The target is methylated-DNA--protein-cysteine methyltransferase from Cytophagales.

Target sequence: MKETVVITSPLGNIRLVAADGFLLSCSFTEEPVTEKINNLFFLDIISQLNRYFDGDLRVFDIPVAIGGSTFQKKVWMEVNKIPFGQTASYQEIANALSKPTAARAVGAANGTNPLLIVIPCHRIIASTGELTGYAGGLWRKLKLLQMEAIDQPGQQYNLGF

Starting minibinder sequence: QPLTPEEAVRMSQYTFLIEDPDERLAAMQEVYDALRRAPDEALSPTQRVLRDVLERQLAAARQ

This is the structural model for those sequences.
């Protein structure tokens, strides 16, 4: 059975959907915050997200289950390998999949990531340094990248506008 | 080297890429084995839930 909670974050409310011991969705929402959360699975995930935003957690320990095409899932799992504070280009992901002509398709798959933050699609940027797109909005992508650059003060990112 | 619980959770994230059912079950079994070796108090709530879910899924698949 799916369960949904909405929590606050420094970047706005986050909607979490879980079922059967797996997180299925993590997205930004305008929905109101859930008043009472008693589910220990969610409380652990919320604790991890809070520590991430506080700068105290760099690697999530959250079981996830993701639906999508085989190609989408392969893209998201390559994205998941990008460490905190680092970035990769769409072309680098395409190359890692042994599909070097697929950078545009990688970008499209990256934009459909159901698990924002947890699968770090904000860490994929254009080879030019341009952010290009993010399902949670470019402003949030910039803030996530700036927060993760704590070991690289002065890191600049191109918003593409 | 046996998987730590944290490594098992990360491995569980990749099991949905395995198309062969027998290979996927074997990977799920390896994740489960890593989690069951730890006592409850050494596991996070998400790790305990994953262990218990995998136990049920593996038992159902091997009937």
């Amino acid at each position: 059975m799916k369960e949904t909670v909405v929590i606050t974050s420094p970047l706005g409310n986050i909607r979490l959907v879980a079922a059967d011991g797996f997180l299925l969705s993590c997205s930004f929402t305008e929905e109101p915050v859930t008043e009472k959360i008693n589910n220990l699975f969610f409380l652990d995930i919320i604790s991890q997200l809070n520590r991430y935003f506080d700068g105290d957690l760099r690697v999530f320990d959250i079981p996830v289950a993701i639906g999508g095409s085989t190609f989408q899932k392969k893209v998201w799992m390559e994205v998941n390998k990008i460490p905190f504070g680092q970035t990769a280009s769409y072309q680098e992901i395409a190359n890692a999949l042994s599909k070097p002509t697929a950078a545009r398709a990688v970008g499209a798959a990256n934009g459909t990531n159901p698990l924002l933050i947890v699968i770090p699609c904000h860490r994929i940027i254009a080879s030019t340094g341009e952010l290009t797109g993010y399902a949670g909005g470019l402003w949030r992508k910039l803030k996530l990248l700036q927060m993760e650059a704590i070991d690289q003060p002065g890191q600049q990112y191109n918003l593409g506008f | 080297q046996p998987l730590t619980p944290e490594e098992a959770v990360r491995m569980s994230q990749y099991t949905f890429l395995i198309e062969d059912p027998d290979e996927r079950l074997a990977a799920m079994q390896e994740v489960y084995d890593a989690l069951r070796r730890a006592p409850d108090e050494a596991l996070s709530p998400t790790q305990r839930v994953l262990r218990d879910v995998l136990e049920r899924q593996l038992a159902a698949a091997r009937q």

Every structure and effect on binding here is a computed estimate, presumably reasonable but never measured.

Q: Is the candidate with Y14L, F16L and T46S predicted to strengthen or weaken binding?

A: It is predicted to weaken it greatly. In the starting binder, Tyr14 and Phe16 both rest against the target's Met77, while Thr46 hydrogen-bonds to the target's Asp44 and Asp61 backbone. The candidate cannot be placed reliably on the target, and no single change can be blamed. The starting design stays.

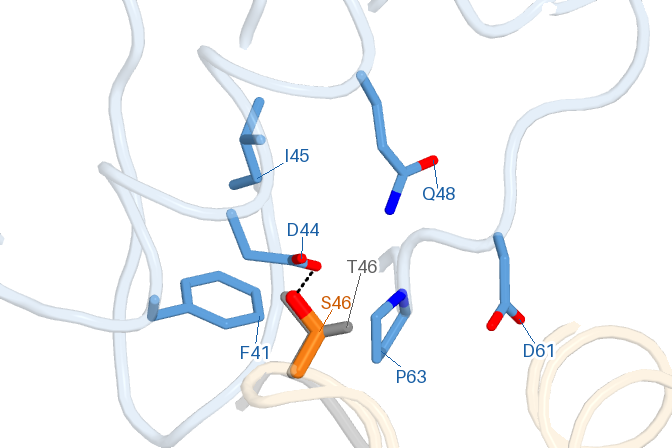
T46S, with the old side chain in gray, the new one in orange, and target residues including Phe41, Asp44 and Asp61 in blue. Here and below, any dashes link polar atoms that lie close in one sampled model; a bond that most other predictions lack is treated as absent in the text.

Q: Is predicted binding better after V53A, or not?

A: Better, yes, as modelled. Like valine, Ala53 in the binder's third helix touches the target's Asp20, and binder Thr46 gains a contact with target Ile45. The smaller side chain may let this helix settle more snugly. This becomes the best design so far.

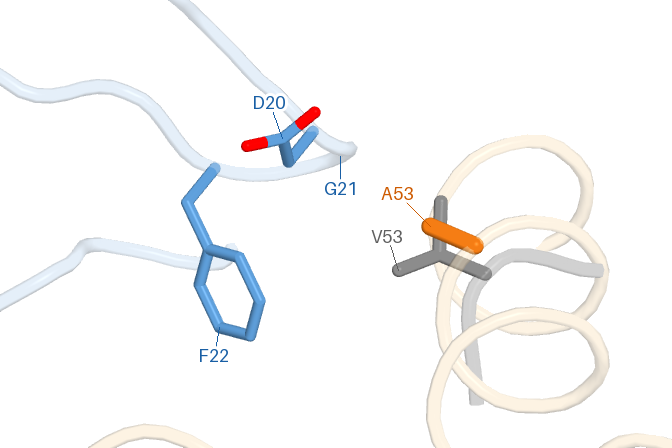
V53A beside target Asp20, Gly21 and Phe22.

Q: Would you expect F16L to loosen the binder's hold?

A: Yes, the predicted hold loosens. Binder Phe16 now lies against target Phe22, Ala65 and Ile66, with a backbone hydrogen bond to Lys73. Leucine keeps all but the Phe22 contact, though that loss need not be the cause. Phenylalanine stays.

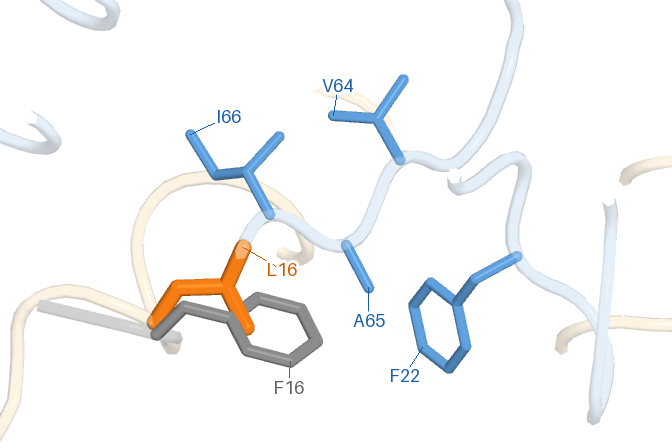
F16L with target Phe22, Ala65 and Ile66.

Q: Are Y14I, L17D and P45Y together predicted to strengthen or weaken binding?

A: They are predicted to weaken it sharply, and are dropped. Beforehand, binder Tyr14 touches target Met77, binder Leu17 lies across target Lys73, Lys74 and Met77, and binder Pro45 meets target Leu40 and Asp44. No dependable bound arrangement emerges afterwards. Aspartate may be a poor substitute for leucine's nonpolar surface, but the changes cannot be separated.

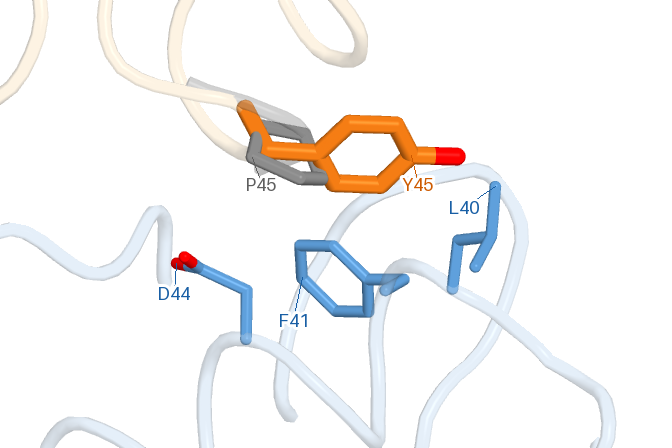
P45Y near target Leu40, Phe41 and Asp44.

Q: Does F16Y improve computed binding, or not?

A: It does not; computed binding is worse. Binder Tyr16 keeps the contacts with target Phe22 and Ala65 and the backbone bond to Lys73, but loses Ile66. The added hydroxyl may sit awkwardly on this nonpolar patch. The change is set aside.

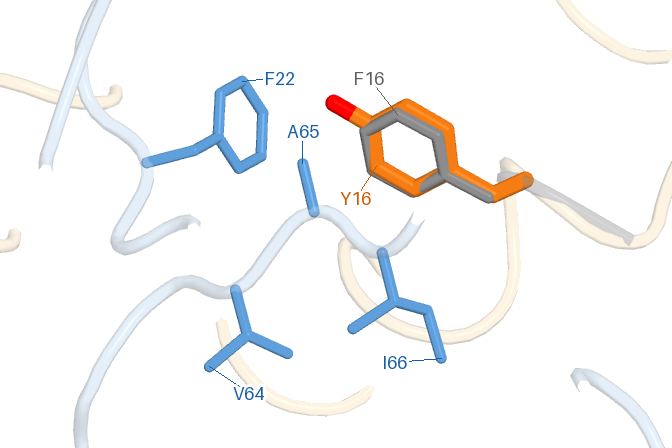
F16Y with target Phe22, Ala65 and Ile66.

Q: Would you expect T46S with A53V to loosen the hold?

A: Yes, the modelled hold loosens greatly. Binder Ser46 still touches target Phe41 and Pro63 and hydrogen-bonds to Asp44, but loses the packing against Asp44 and Ile45, the backbone bond to Asp44 and the bond to Asp61. Binder Val53 still meets target Asp20. Since A53V only undoes the earlier gain, the size of the fall suggests that threonine's methyl group helps seat the helix. Neither change is kept.

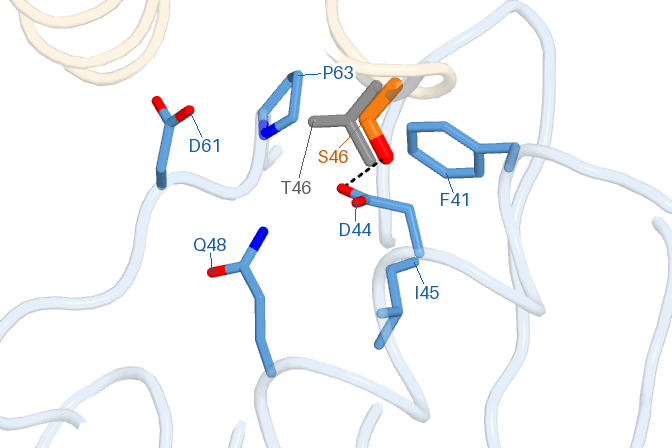
T46S among target Phe41, Asp44, Ile45, Asp61 and Pro63.

Q: Is E6R predicted to strengthen or weaken binding?

A: It is predicted to strengthen it. Glu6, in the binder's first helix, holds a negative charge near the target's negative Asp61. Arginine instead lies against Asp61 and forms a salt bridge, probably turning repulsion into attraction. E6R joins V53A in the best design so far.

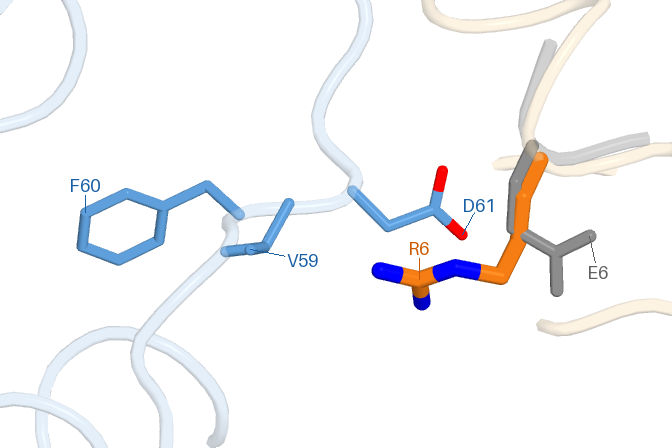
E6R beside target Val59, Phe60 and Asp61.

Q: Is modelled binding better after Q13N and V49G, or not?

A: Yes, it is predicted to be better, and both changes carry forward. The binder's shorter Asn13 keeps glutamine's hydrogen bond to the target's Ile62 backbone, trades the bond to Asn80 for one to the Val64 backbone, and adds contact with Pro63. Binder Gly49 only grazes target Gly21 and Phe41, where valine rested on Phe41. Elsewhere, binder Ser44 gains a bond to target Asp44 and binder Ala53 reaches target Phe22, while binder Phe16 loses its backbone bond to target Lys73. Either change could be responsible.

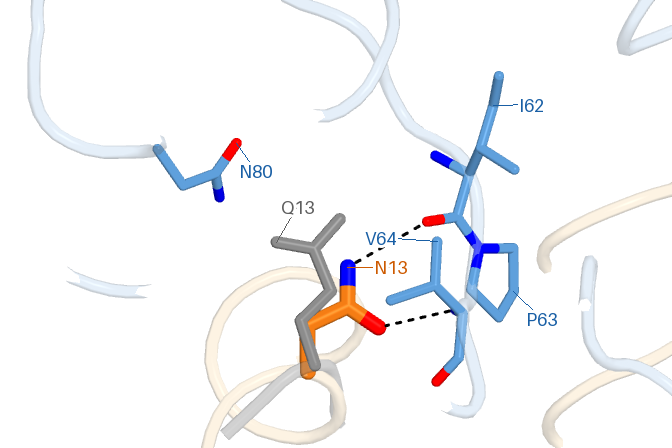
Q13N with target Ile62, Pro63, Val64 and Asn80.

Q: Would you expect G49V alone to loosen the hold?

A: Yes, it is predicted to loosen. Binder Val49 regains its contact with target Phe41, and the backbone bond to target Lys73 returns, but binder Ser44 and Ala53 lose their new contacts. Glycine therefore appears to contribute in its own right, perhaps by letting the third helix approach more closely. It stays.

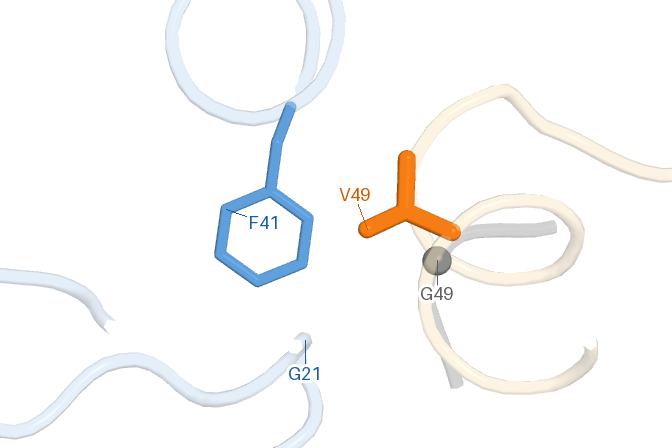
G49V beside target Gly21 and Phe41.

Q: Is the candidate with N13R, T46S and A53V predicted to bind more strongly or more weakly?

A: Much more weakly, by prediction. Binder Arg13 bonds to target Asn80 but gives up the Val64 backbone bond and the Pro63 contact. Binder Ser46 again loses much of threonine's network, while Val53 still touches target Phe22. Binder Leu17 also parts from target Lys74, and binder Ser44 from target Asp44. The cost cannot be divided among the changes, and all are discarded.

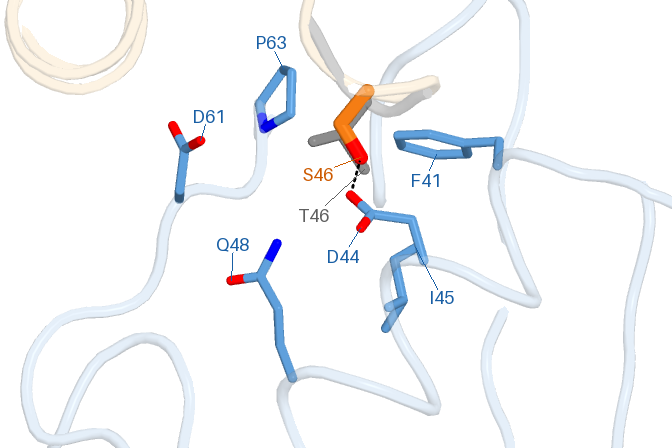
T46S with target Phe41, Asp44, Ile45, Asp61 and Pro63.

Q: Is computed binding better after R6K, or not?

A: Not better; it is predicted to be about the same. Binder Arg6 rests against target Asp61, with no salt bridge in this design, and lysine hardly reaches it. Having a positive charge, or simply lacking a negative one, may matter more than close contact. Arginine is retained.

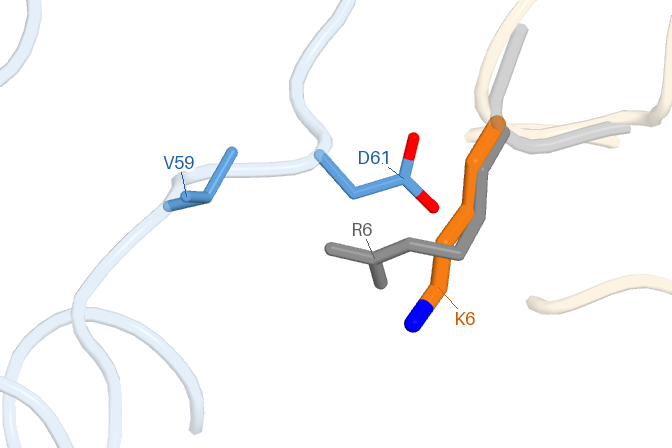
R6K near target Val59 and Asp61.

Q: Would you expect V9W to loosen the hold?

A: Yes, the predicted hold is far looser. Binder Val9 nestles against target Asp61, Ile62 and Pro63, whereas the tryptophan candidate finds no convincing placement. The large ring probably does not fit the space, and valine stays.

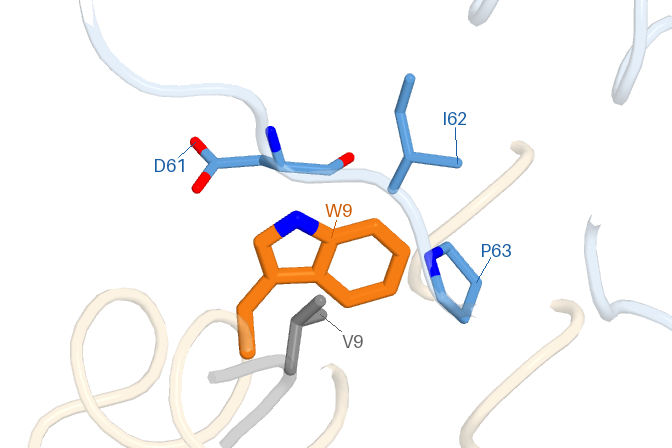
V9W with target Asp61, Ile62 and Pro63.

Q: Is V9E predicted to strengthen or weaken binding?

A: It is predicted to weaken it severely, and is rejected. The binder's position is again too uncertain to read new contacts. Glutamate would replace valine's compact nonpolar surface with a negative charge beside target Asp61, a plausible source of repulsion.

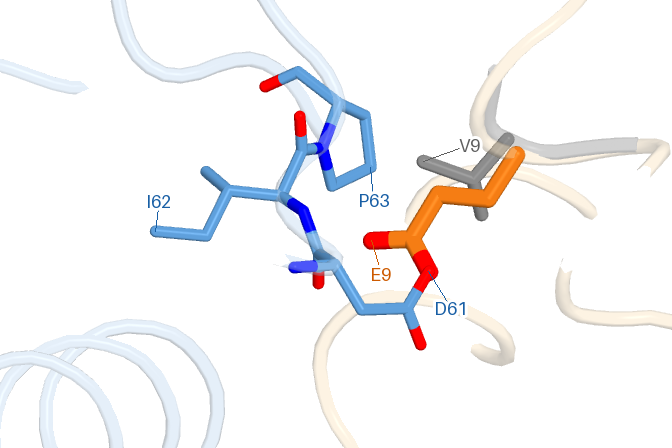
V9E, laid onto the earlier design's pose, with target Asp61, Ile62 and Pro63.

Q: Does A53V alone improve modelled binding, or not?

A: No, modelled binding is worse. Binder Val53 keeps alanine's contact with target Phe22 and adds Asp20, yet the extra contact brings no benefit. As the earlier V53A result suggests, this spot seems to suit the smaller side chain. Alanine remains.

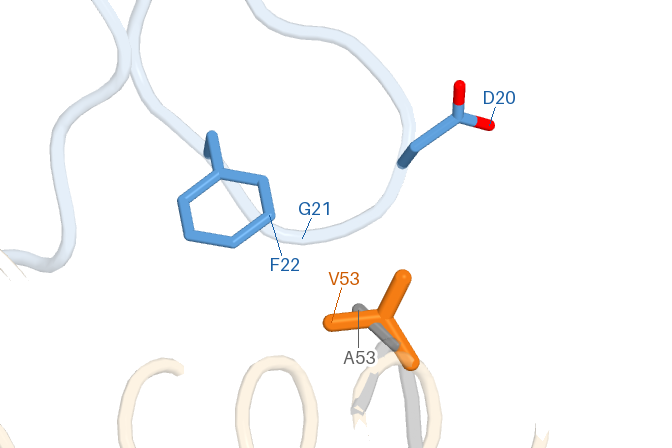
A53V beside target Asp20, Gly21 and Phe22.

Q: Would you expect L50F to loosen the hold?

A: Yes, the computed hold loosens a great deal. Binder Phe50 meets target Phe22 and Pro63, as leucine does, but other contacts shift. Binder Ala53 gains target Asp20, while binder Val9, Asn13 and Ser44 lose target Asp61, Pro63 and Asp44, respectively. The bulkier ring may wedge the surfaces apart. Leucine stays.

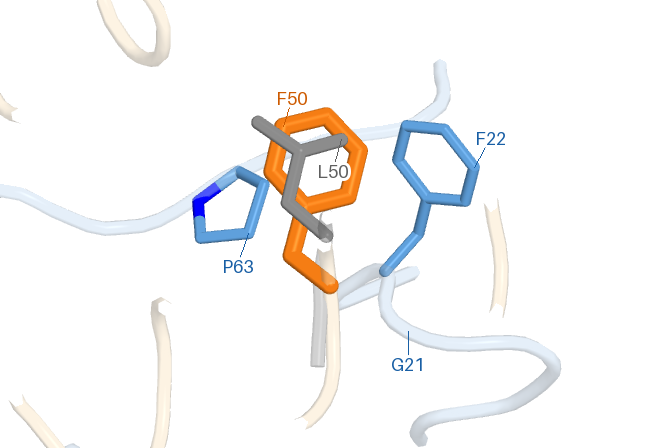
L50F with target Gly21, Phe22 and Pro63.

Q: Is F16A predicted to strengthen or weaken binding?

A: Neither; predicted binding stays about the same. Binder Phe16 at this stage touches target Ile66, Lys73 and Met77. Alanine makes no consistent contact, and binder Asn13 loses target Pro63. The ring thus seems dispensable here, and the contacts do not explain why leucine and tyrosine fare worse in an earlier design. The change is not adopted.

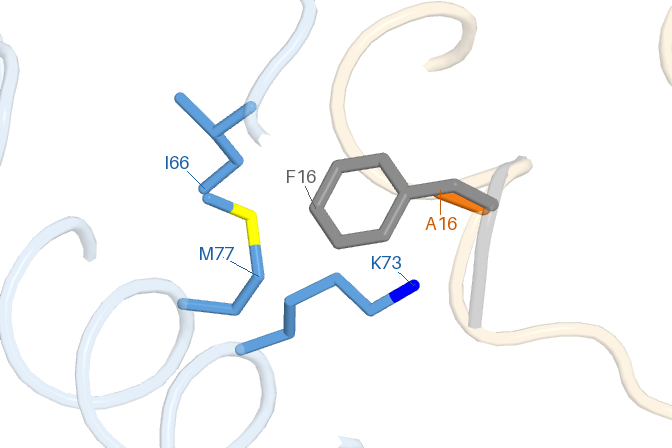
F16A near target Ile66, Lys73 and Met77.

Q: Is predicted binding better after Y14N, F16M and L17I, or not?

A: Better, yes, as computed. Binder Asn14 only brushes target Met77, giving up tyrosine's packing and hydrogen bond there. Binder Met16 keeps target Ile66 and Met77 and exchanges Lys73 for Ala65. Binder Ile17 preserves leucine's contacts with target Lys73, Lys74 and Met77. Flexible methionine may mould to this nonpolar patch, but no change can be credited alone. All three enter the best design so far.

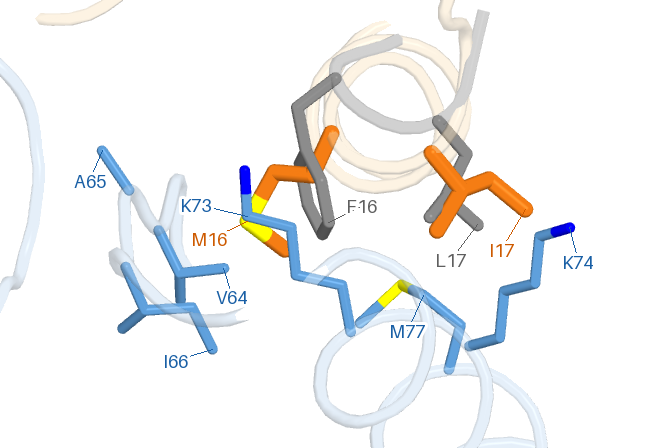
F16M and L17I with target Ala65, Ile66, Lys73, Lys74 and Met77.

Q: Would you expect R6K, N13R and I17E to loosen the hold?

A: Yes, the modelled hold loosens. Binder Arg6 now forms a salt bridge with target Asp61 and bonds to the Val59 backbone, whereas lysine merely skims Asp61. Binder Arg13 trades the target's Val64 backbone bond for bonds to Asn80 and the Val118 backbone. Binder Glu17 keeps target Met77 but loses Lys73 and Lys74 despite their opposite charge, suggesting that isoleucine uses their hydrocarbon stems. The individual costs are unknown, and none of the changes is kept.

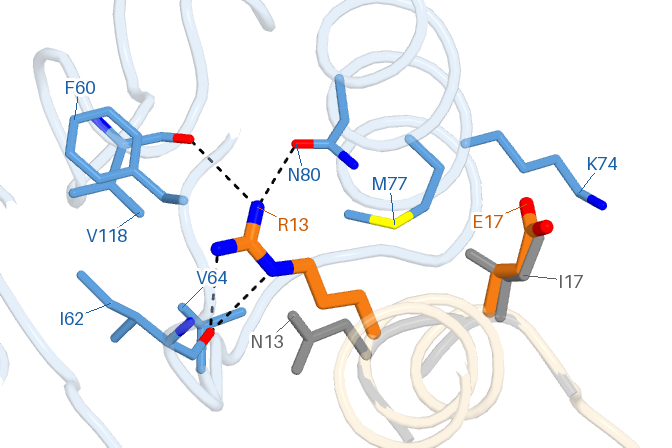
N13R and I17E with target Ile62, Val64, Lys74, Met77, Asn80 and Val118.

Q: Is L50I predicted to strengthen or weaken binding?

A: It is predicted to weaken it greatly. Binder Ile50 touches target Phe22 and Pro63 just as leucine does, so the contacts offer no explanation. Taken with L50F, the result suggests that leucine's particular shape matters beyond its hydrophobicity. Leucine is retained.

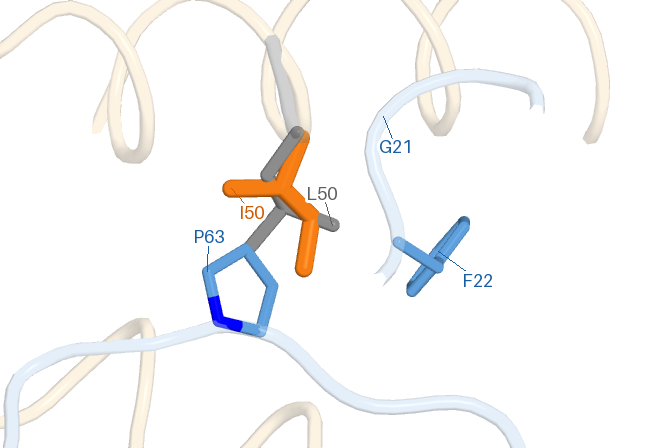
L50I with target Gly21, Phe22 and Pro63.

The best design overall carries E6R, Q13N, Y14N, F16M, L17I, V49G and V53A, and is predicted to bind far better than the starting design.

Final sequence: QPLTPREAVRMSNNTMIIEDPDERLAAMQEVYDALRRAPDEALSPTQRGLRDALERQLAAARQ

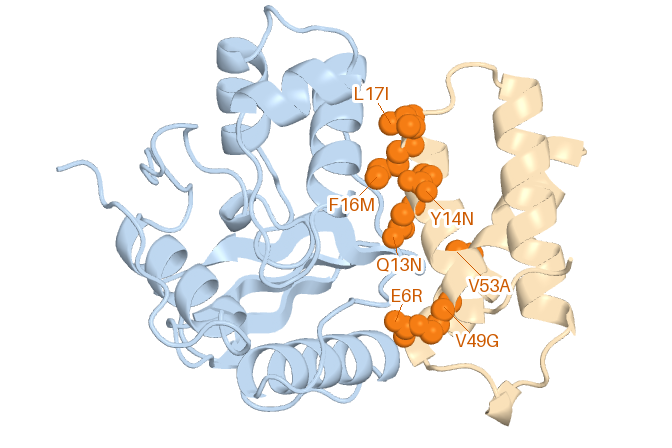
The whole final complex, with the target in pale blue, the binder in pale orange, and side chains that differ from the start as orange spheres.

The predictions favor a binder whose first and third helices fit closely around the target's stretch from Asp61 to Val64. On the first helix, that means arginine or lysine at position 6 and a compact valine at 9. Asparagine at 13 bonds to the target's backbone, while methionine at 16 and isoleucine at 17 cover the patch around target Met77, although these three succeed only alongside other changes, and position 16 tolerates alanine.

On the third helix, the predictions favor threonine at 46, where it both packs and hydrogen-bonds around target Asp44, supported by binder Ser44, Pro45 and a bond from Gln47 to target Asp61. They also favor leucine at 50 against target Phe22 and Pro63, with glycine at 49 and alanine at 53. They argue against negative charge at 6 or 9, extra bulk at 9, 49, 50 or 53, isoleucine at 50 and, on evidence from combined changes, serine at 46.